The target was a ParE-like toxin domain-containing protein from a bacterial type II toxin-antitoxin system.

Target sequence: MKMLFKPPFRKFVKKQSRSFQLAIEDEVEKILNNTDIGETKKGDLSEFKVHKCNFKGQQFLIAYHLEKHCIILYMIGSHENFYLKLKRHLKEAE

Starting nanobody, numbered sequentially along the chain: QVQLVESGGALVQPGGSLRLSCAASGRSISDLRFRWYRQAPGKEREWVAYIGSPDFPALYEDSVKGRFTISRDDARNTVYLQMNSLKPEDTAVYYCAASAGRFFGGEDYWGQGTQVTVSS

Co-folded model of the target and the binder:
Amino acid sequence: MKMLFKPPFRKFVKKQSRSFQLAIEDEVEKILNNTDIGETKKGDLSEFKVHKCNFKGQQFLIAYHLEKHCIILYMIGSHENFYLKLKRHLKEAE
Amino acid sequence: QVQLVESGGALVQPGGSLRLSCAASGRSISDLRFRWYRQAPGKEREWVAYIGSPDFPALYEDSVKGRFTISRDDARNTVYLQMNSLKPEDTAVYYCAASAGRFFGGEDYWGQGTQVTVSS
Repeated sequence: MKMLFKPPFRKFVKKQSRSFQLAIEDEVEKILNNTDIGETKKGDLSEFKVHKCNFKGQQFLIAYHLEKHCIILYMIGSHENFYLKLKRHLKEAE
Repeated sequence: QVQLVESGGALVQPGGSLRLSCAASGRSISDLRFRWYRQAPGKEREWVAYIGSPDFPALYEDSVKGRFTISRDDARNTVYLQMNSLKPEDTAVYYCAASAGRFFGGEDYWGQGTQVTVSS
């Protein structure tokens, strides 16, 4: 299974503490182990799954898309306005 | 720089048990993530197990769940793979790999492998 990281995801992770970066690596590995773990979305976001995670009492979300033999990690961030931000990034990537 | 040396591979009968060790040197393993892979003759290398943060559950490929247990002892700089209820299809060279920074262009470090053979 091939793994790709989109710019919003990479930029977010780069800004985090090392301990948070390691926690994110653990959660991405969890997605690789079970790609159905994320909640399937509807409407404009129907191609995405969103995995809800926790780090030191703070919730964060990982949005990913499955293609043939590939997992594309689009975005990661806090829950607030996450879906609006995801829609915006998709429009800008077009 | 990290050097990894696997050991503990052997010939065992079906239903038997083995414990593999992956000894690391060059740095502390506390912020490293570890994976076991295996490669049977003529087949592609496949992922077997993952161990990360202390409070994060280890992850397993479906065919080894309930039979294999990955663990780490950071004080001894060593990772283990306990293999129970071994089957002939578990026959492979087992590789230990470590990663320091998967998202930031960090390379995996690999051991040379240890042979496990399960045969009657």

All structures and binding effects described here were inferred by computation, and none was measured.

The first step put tyrosine in place of Leu59 in the binder's CDR2 and valine in place of Ala100 in CDR3, giving a much poorer predicted binder than the start. Tyrosine lay against the same target residues as leucine: Glu29, Lys30 and Asn33. Valine lost alanine's backbone hydrogen bond to target Arg18, perhaps because its branched side chain shifted the loop, though the two edits were not separated.

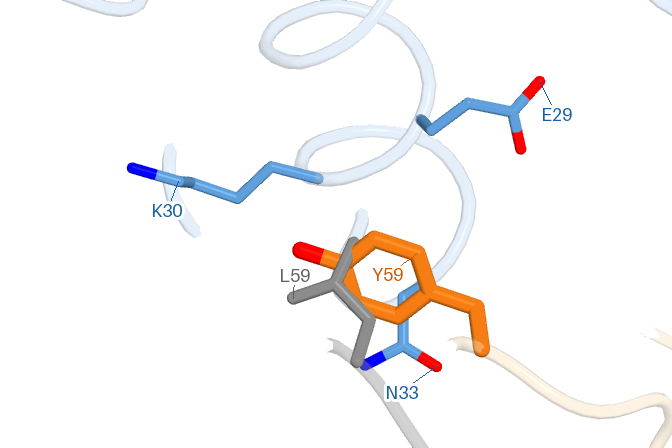
Tyrosine in place of Leu59, with the old side chain gray, the new one orange, and target Glu29, Lys30 and Asn33 blue. In every panel, a dashed line is a polar contact in that particular model; the text counts only contacts that most of the models share.

Glutamine in place of Arg35 in CDR1, with tyrosine in place of Ala100, was disfavored by the calculation. Neutral glutamine could not keep the salt bridge to target Glu29, and tyrosine rested against target Arg18 without the earlier backbone hydrogen bond. The start remained the running best.

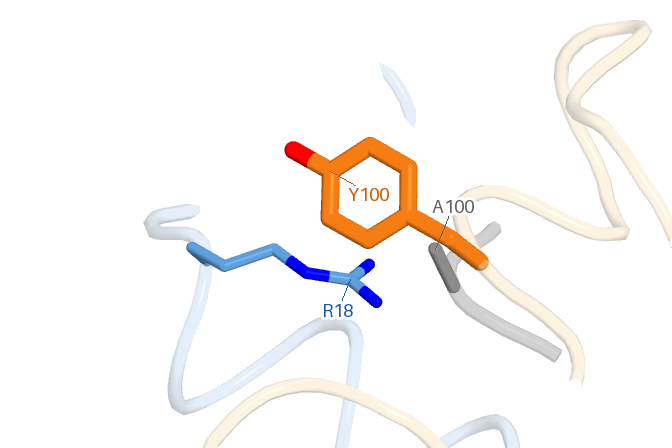
Tyrosine in place of Ala100, with target Arg18.

Serine in place of Pro54 in CDR2 and isoleucine in place of Phe103 in CDR3 made a better predicted binder, and both were carried forward. Isoleucine kept most of phenylalanine's hydrophobic contacts, including target Phe5, Phe9, Val13 and Ile24, and added a backbone hydrogen bond to target Glu25. Binder Asp31 also gained a salt bridge to target Arg18. The smaller side chain may have seated CDR3 better, but serine could have contributed through loop flexibility despite having no consistent target contact.

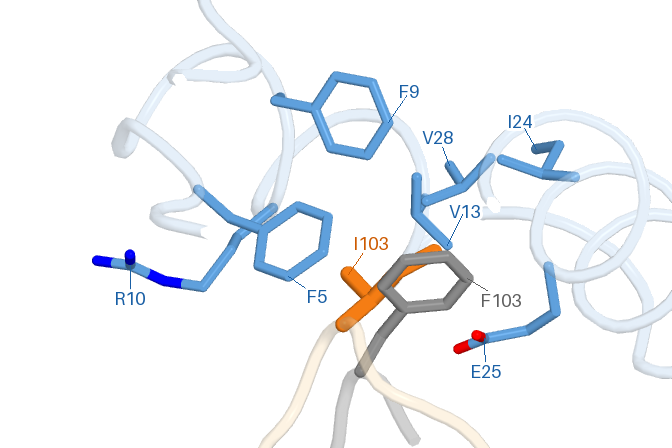
Isoleucine in place of Phe103, with target Phe5, Phe9, Val13, Ile24 and Glu25.

With threonine in place of Ser28 in CDR1 and arginine in place of Gly52 in CDR2, the design was strongly disfavored by the calculation relative to the new running best. No reliable complex emerged. Ser28 had made no lasting contact, whereas Gly52 had just grazed target Asp26, so crowding at position 52 was a plausible cause.

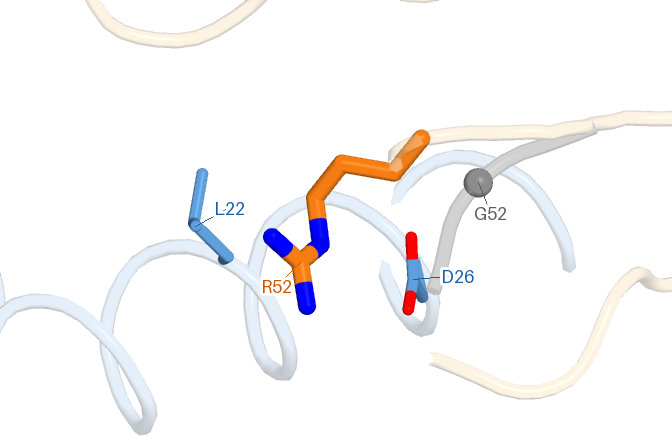
Arginine in place of Gly52, with target Leu22 and Asp26.

Tyrosine in place of Arg102 and arginine in place of Ile103, both in CDR3, produced a far poorer predicted binder. Arg102 had touched target Phe5, formed a salt bridge with Glu29 and bonded to Glu25 through its backbone; tyrosine met only target Gln21. Arginine at 103 held none of isoleucine's contacts, consistent with the cost of burying a charge among hydrophobic residues.

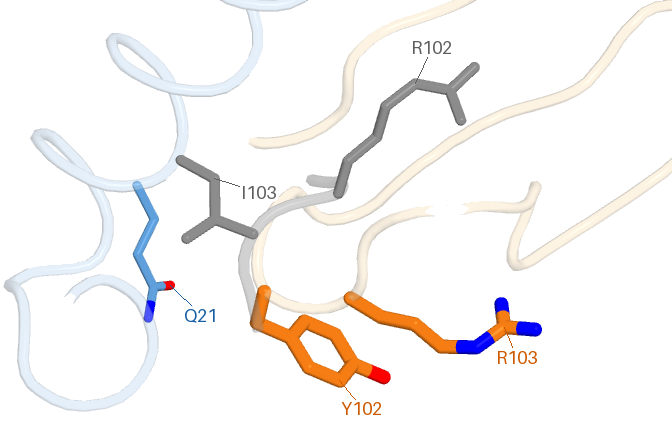
Tyrosine in place of Arg102 and arginine in place of Ile103, with target Gln21 and the old binder laid onto the new pose.

The next step combined arginine in place of Gly52 with serine in place of Phe56 in CDR2, and the calculation strongly disfavored it. The new arginine reached target Leu22 and formed a salt bridge with Asp26, but binder Arg33 lost those same interactions, suggesting that one arginine had displaced the other. Serine also gave up phenylalanine's packing against target Asp26, Glu27 and Lys30.

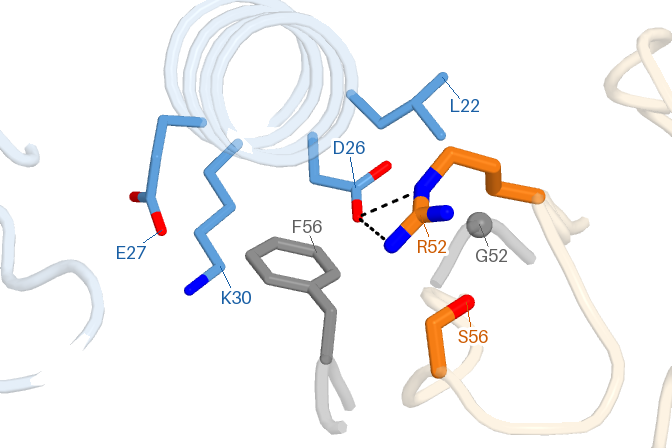
Arginine in place of Gly52 and serine in place of Phe56, with target Leu22, Asp26, Glu27 and Lys30.

Serine in place of Asp31 in CDR1 and isoleucine in place of Tyr50 in CDR2 gave a much poorer predicted binder. Removing the acid broke the salt bridge to target Arg18. Tyrosine had hydrogen-bonded to target Asp26 and lain against Glu29, while isoleucine touched Asn33 instead. Either the missing charge or the missing ring could have mattered.

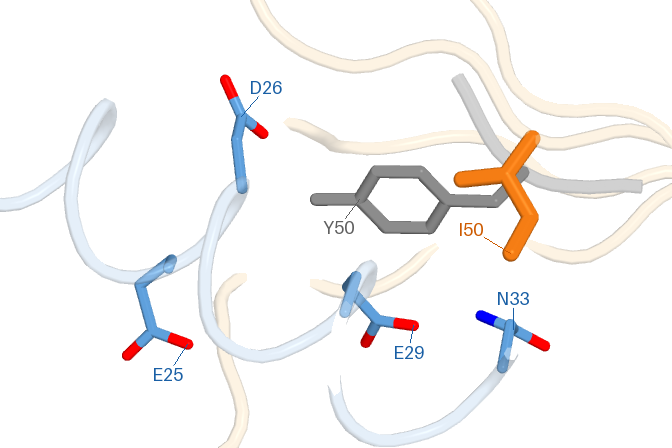
Isoleucine in place of Tyr50, with target Glu25, Asp26, Glu29 and Asn33.

Phenylalanine in place of Arg33 in CDR1, together with glycine in place of Leu59, was heavily disfavored by the calculation. The variant could not be placed on the target with confidence, so only the old contacts offered clues. The edits removed the charge that had paired with target Asp26 and the side chain that had covered target Glu29, Lys30 and Asn33.

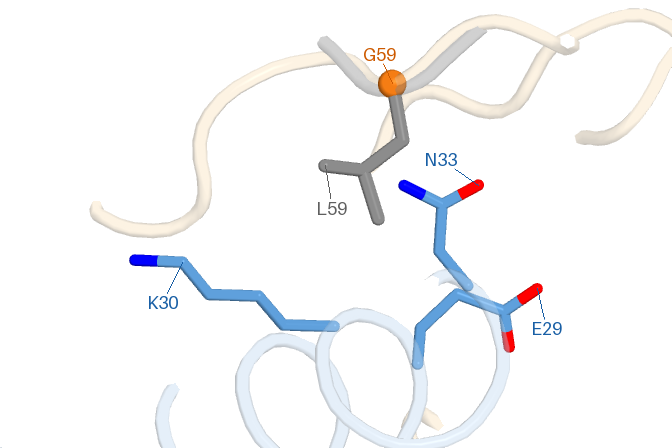
Glycine in place of Leu59, laid onto the earlier design's pose, with target Glu29, Lys30 and Asn33.

A design with asparagine in place of Gly52 and tryptophan in place of Phe56 was a far poorer predicted binder. Asparagine pressed against target Asp26, and neighboring binder Ser53 lost its hydrogen bonds to that residue. Tryptophan, although larger than phenylalanine, retained contact only with target Lys30. The added bulk may have pushed CDR2 out of its fit against the helix.

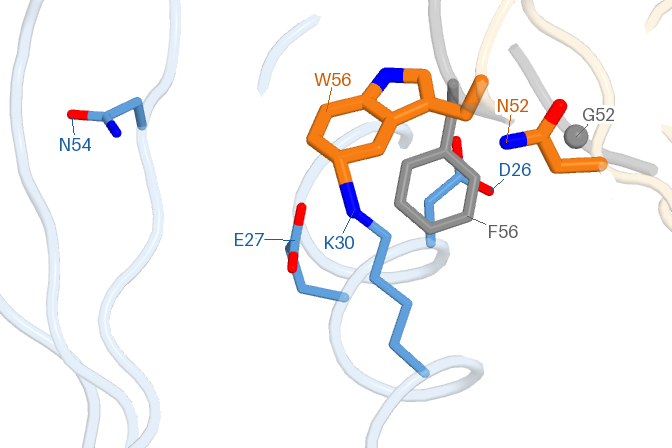
Tryptophan in place of Phe56 and asparagine in place of Gly52, with target Asp26, Glu27, Lys30 and Asn54.

Tyrosine in place of Leu32 in the binder's CDR1 and glycine in place of Phe56 were disfavored by the calculation. Position 32 had no persistent target contact before or after. Without the ring at 56, binder Pro57 took up packing against target Asp26 and Lys30, but binder Ser53 lost its hydrogen bonds to Asp26, possibly because glycine loosened the loop.

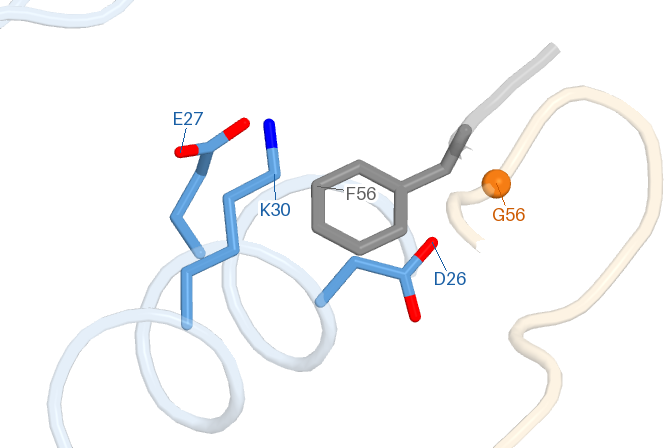
Glycine in place of Phe56, with target Asp26, Glu27 and Lys30.

Pairing tyrosine in place of Arg102 with glutamine in place of Ile103 yielded a much poorer predicted binder. Tyrosine stayed against target Phe5 but lacked arginine's links to Glu25 and Glu29. Glutamine found no stable hold on the target, suggesting that even an uncharged polar side chain suited the hydrophobic patch poorly.

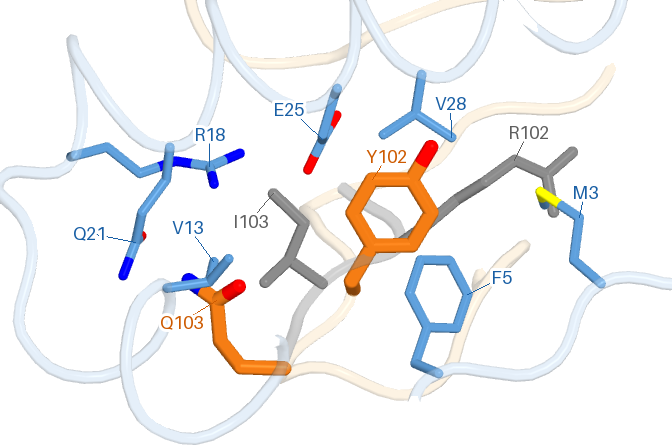
Tyrosine in place of Arg102 and glutamine in place of Ile103, with target Met3, Phe5, Val13, Glu25 and Val28 and the old binder laid onto the new pose.

Histidine in place of Phe56 and tryptophan in place of Phe104 in CDR3 made a poorer predicted binder. Tryptophan covered the same target residues as before: Arg10, Val13 and Lys14. Histidine lost phenylalanine's packing, and binder Ser53 lost its side-chain hydrogen bond to target Asp26. The contacts pointed toward CDR2, although a cost from tryptophan could not be excluded.

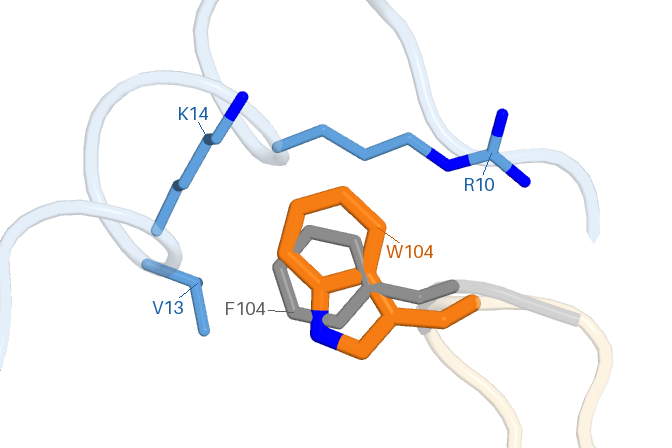
Tryptophan in place of Phe104, with target Arg10, Val13 and Lys14.

Asparagine in place of Gly52, this time with methionine in place of Ile103, was strongly disfavored by the calculation. The modelled complex was too uncertain for contacts to explain the result. Methionine preserved hydrophobic character, and every design that replaced Gly52 had fared badly, which cast suspicion on asparagine without isolating it.

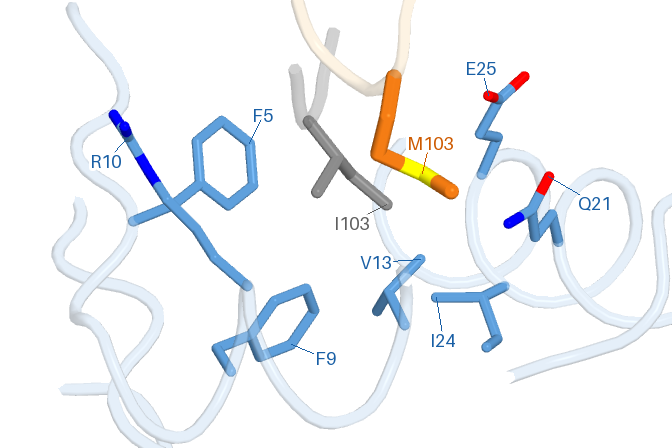
Methionine in place of Ile103, with target Phe5, Phe9, Val13, Ile24 and Glu25.

Lysine in place of Arg33 and aspartate in place of Ala100 resulted in a poorer predicted binder. Lysine preserved the contact with target Leu22 and the salt bridge to Asp26. Aspartate, despite its complementary charge, only brushed target Arg18 and lost the backbone hydrogen bond. Valine and tyrosine had lost it too, suggesting that this bond depended on a small residue at 100.

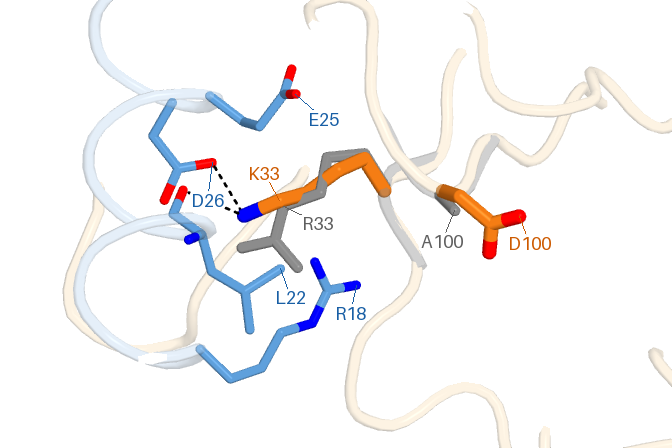
Lysine in place of Arg33 and aspartate in place of Ala100, with target Arg18, Leu22, Glu25 and Asp26.

Arginine in place of Ser99 and serine in place of Gly101, both in CDR3, were favored by the calculation and entered the running best. Glycine had scarcely reached target Glu25, whereas serine formed a hydrogen bond with it. Nearby, binder Arg102 gained contact with target Met3, and binder Ile103 with target Val28. Position 99 had no regular target contact in either form, so the new bond was the more visible explanation, though an indirect effect of arginine remained possible.

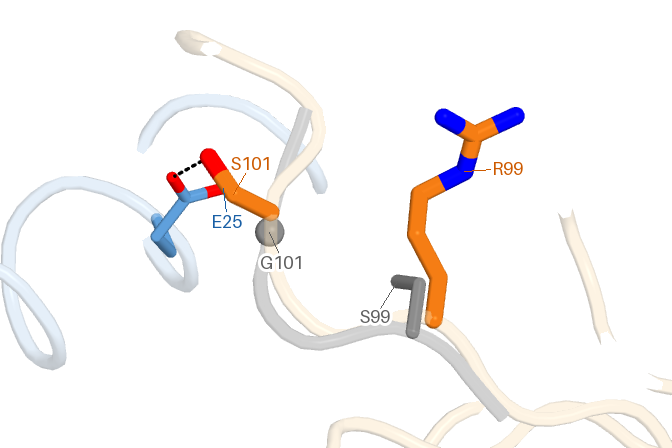
Serine in place of Gly101 and arginine in place of Ser99, with target Glu25.

Glutamine in place of Phe56 and methionine in place of Arg102 gave a poorer predicted binder than this running best. Glutamine hydrogen-bonded to target Lys30, but binder Arg33 and Ser53 lost their polar links to target Asp26. Methionine kept the packing against target Met3 and Phe5 and the backbone bond to Glu25, yet could not pair with Glu29. Arginine's charge therefore seemed useful alongside its long aliphatic stem.

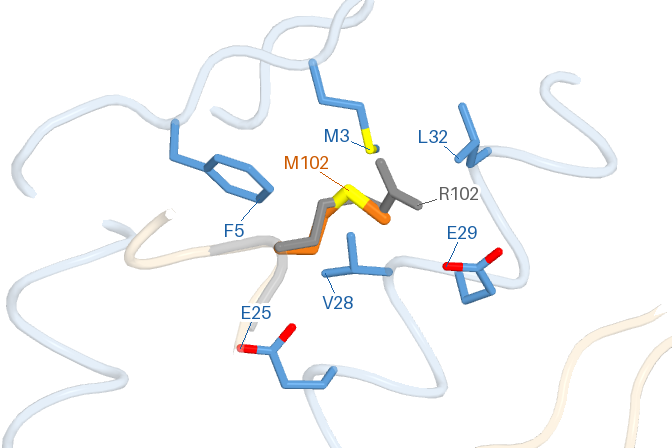
Methionine in place of Arg102, with target Met3, Phe5, Glu25, Val28, Glu29 and Leu32.

With phenylalanine in place of Tyr50 and alanine in place of Ser53, the design was a better predicted binder and became the running best. Each CDR2 edit removed a hydroxyl that had hydrogen-bonded to target Asp26, while the ring stayed against target Glu29 and alanine kept the backbone bond to Asp26. Binder Ser54 gained packing against target Leu22 and Ala23, and binder Phe56 left target Asp26 and Lys30. The loop apparently resettled, and the hydroxyl bonds may not have repaid the cost of shedding water.

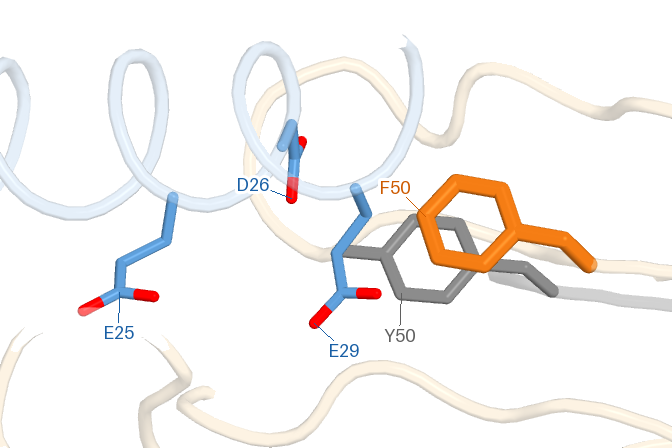
Phenylalanine in place of Tyr50, with target Glu25, Asp26 and Glu29.

Aspartate in place of Ser54 and alanine in place of Ile103 were heavily disfavored by the calculation. No dependable binding arrangement was found. Judging from the earlier contacts, aspartate could have been repelled by target Asp26, and alanine was probably too short to fill the space among target Phe5, Phe9, Val13 and Val28.

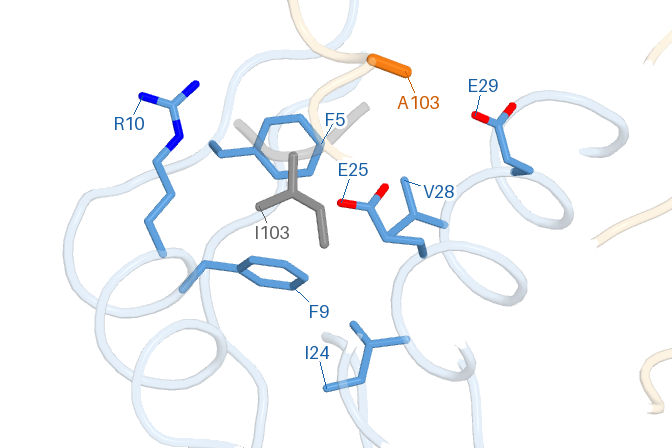
Alanine in place of Ile103, laid onto the earlier design's pose, with target Phe5, Phe9, Ile24, Glu25 and Val28.

The best design overall carried Phe50, Ala53, Ser54, Arg99, Ser101 and Ile103. It was a far better predicted binder than the start, with a confidently modelled interface.

Final sequence: QVQLVESGGALVQPGGSLRLSCAASGRSISDLRFRWYRQAPGKEREWVAFIGASDFPALYEDSVKGRFTISRDDARNTVYLQMNSLKPEDTAVYYCAARASRIFGGEDYWGQGTQVTVSS

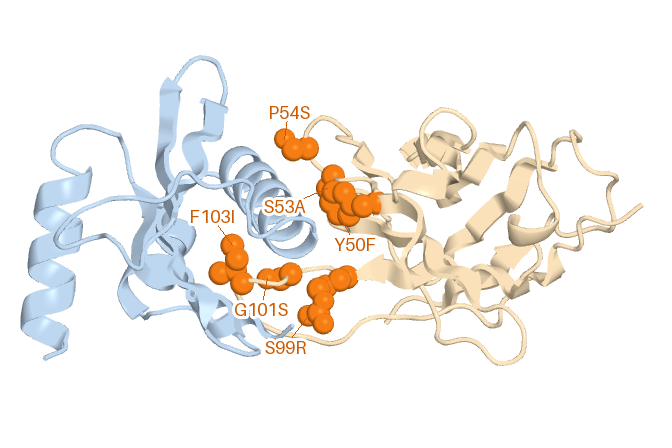
The whole final complex, with the target pale blue, the binder pale orange, and side chains that differ from the start as orange spheres.

Against this target, the predictions favored a hydrophobic CDR3 anchor: Ile103 against target Phe5, Phe9, Val13 and Val28, and Phe104 against target Arg10, Val13 and Lys14. Around it they favored complementary charges, with binder Asp31 facing target Arg18, binder Arg33 facing target Asp26, and binder Arg35 and Arg102 facing target Glu29. A small hydrogen-bonding side chain at binder position 101 suited target Glu25. In CDR2, they favored an aromatic ring at 50 and small residues at 53 and 54 whose backbones bonded to target Asp26.

Because edits came in pairs, the lessons for single positions remained inferences. The calculation disfavored designs that enlarged binder Gly52 or Ala100, removed the paired charges, replaced Phe56 or Leu59, or put a polar, charged or very small side chain at 103.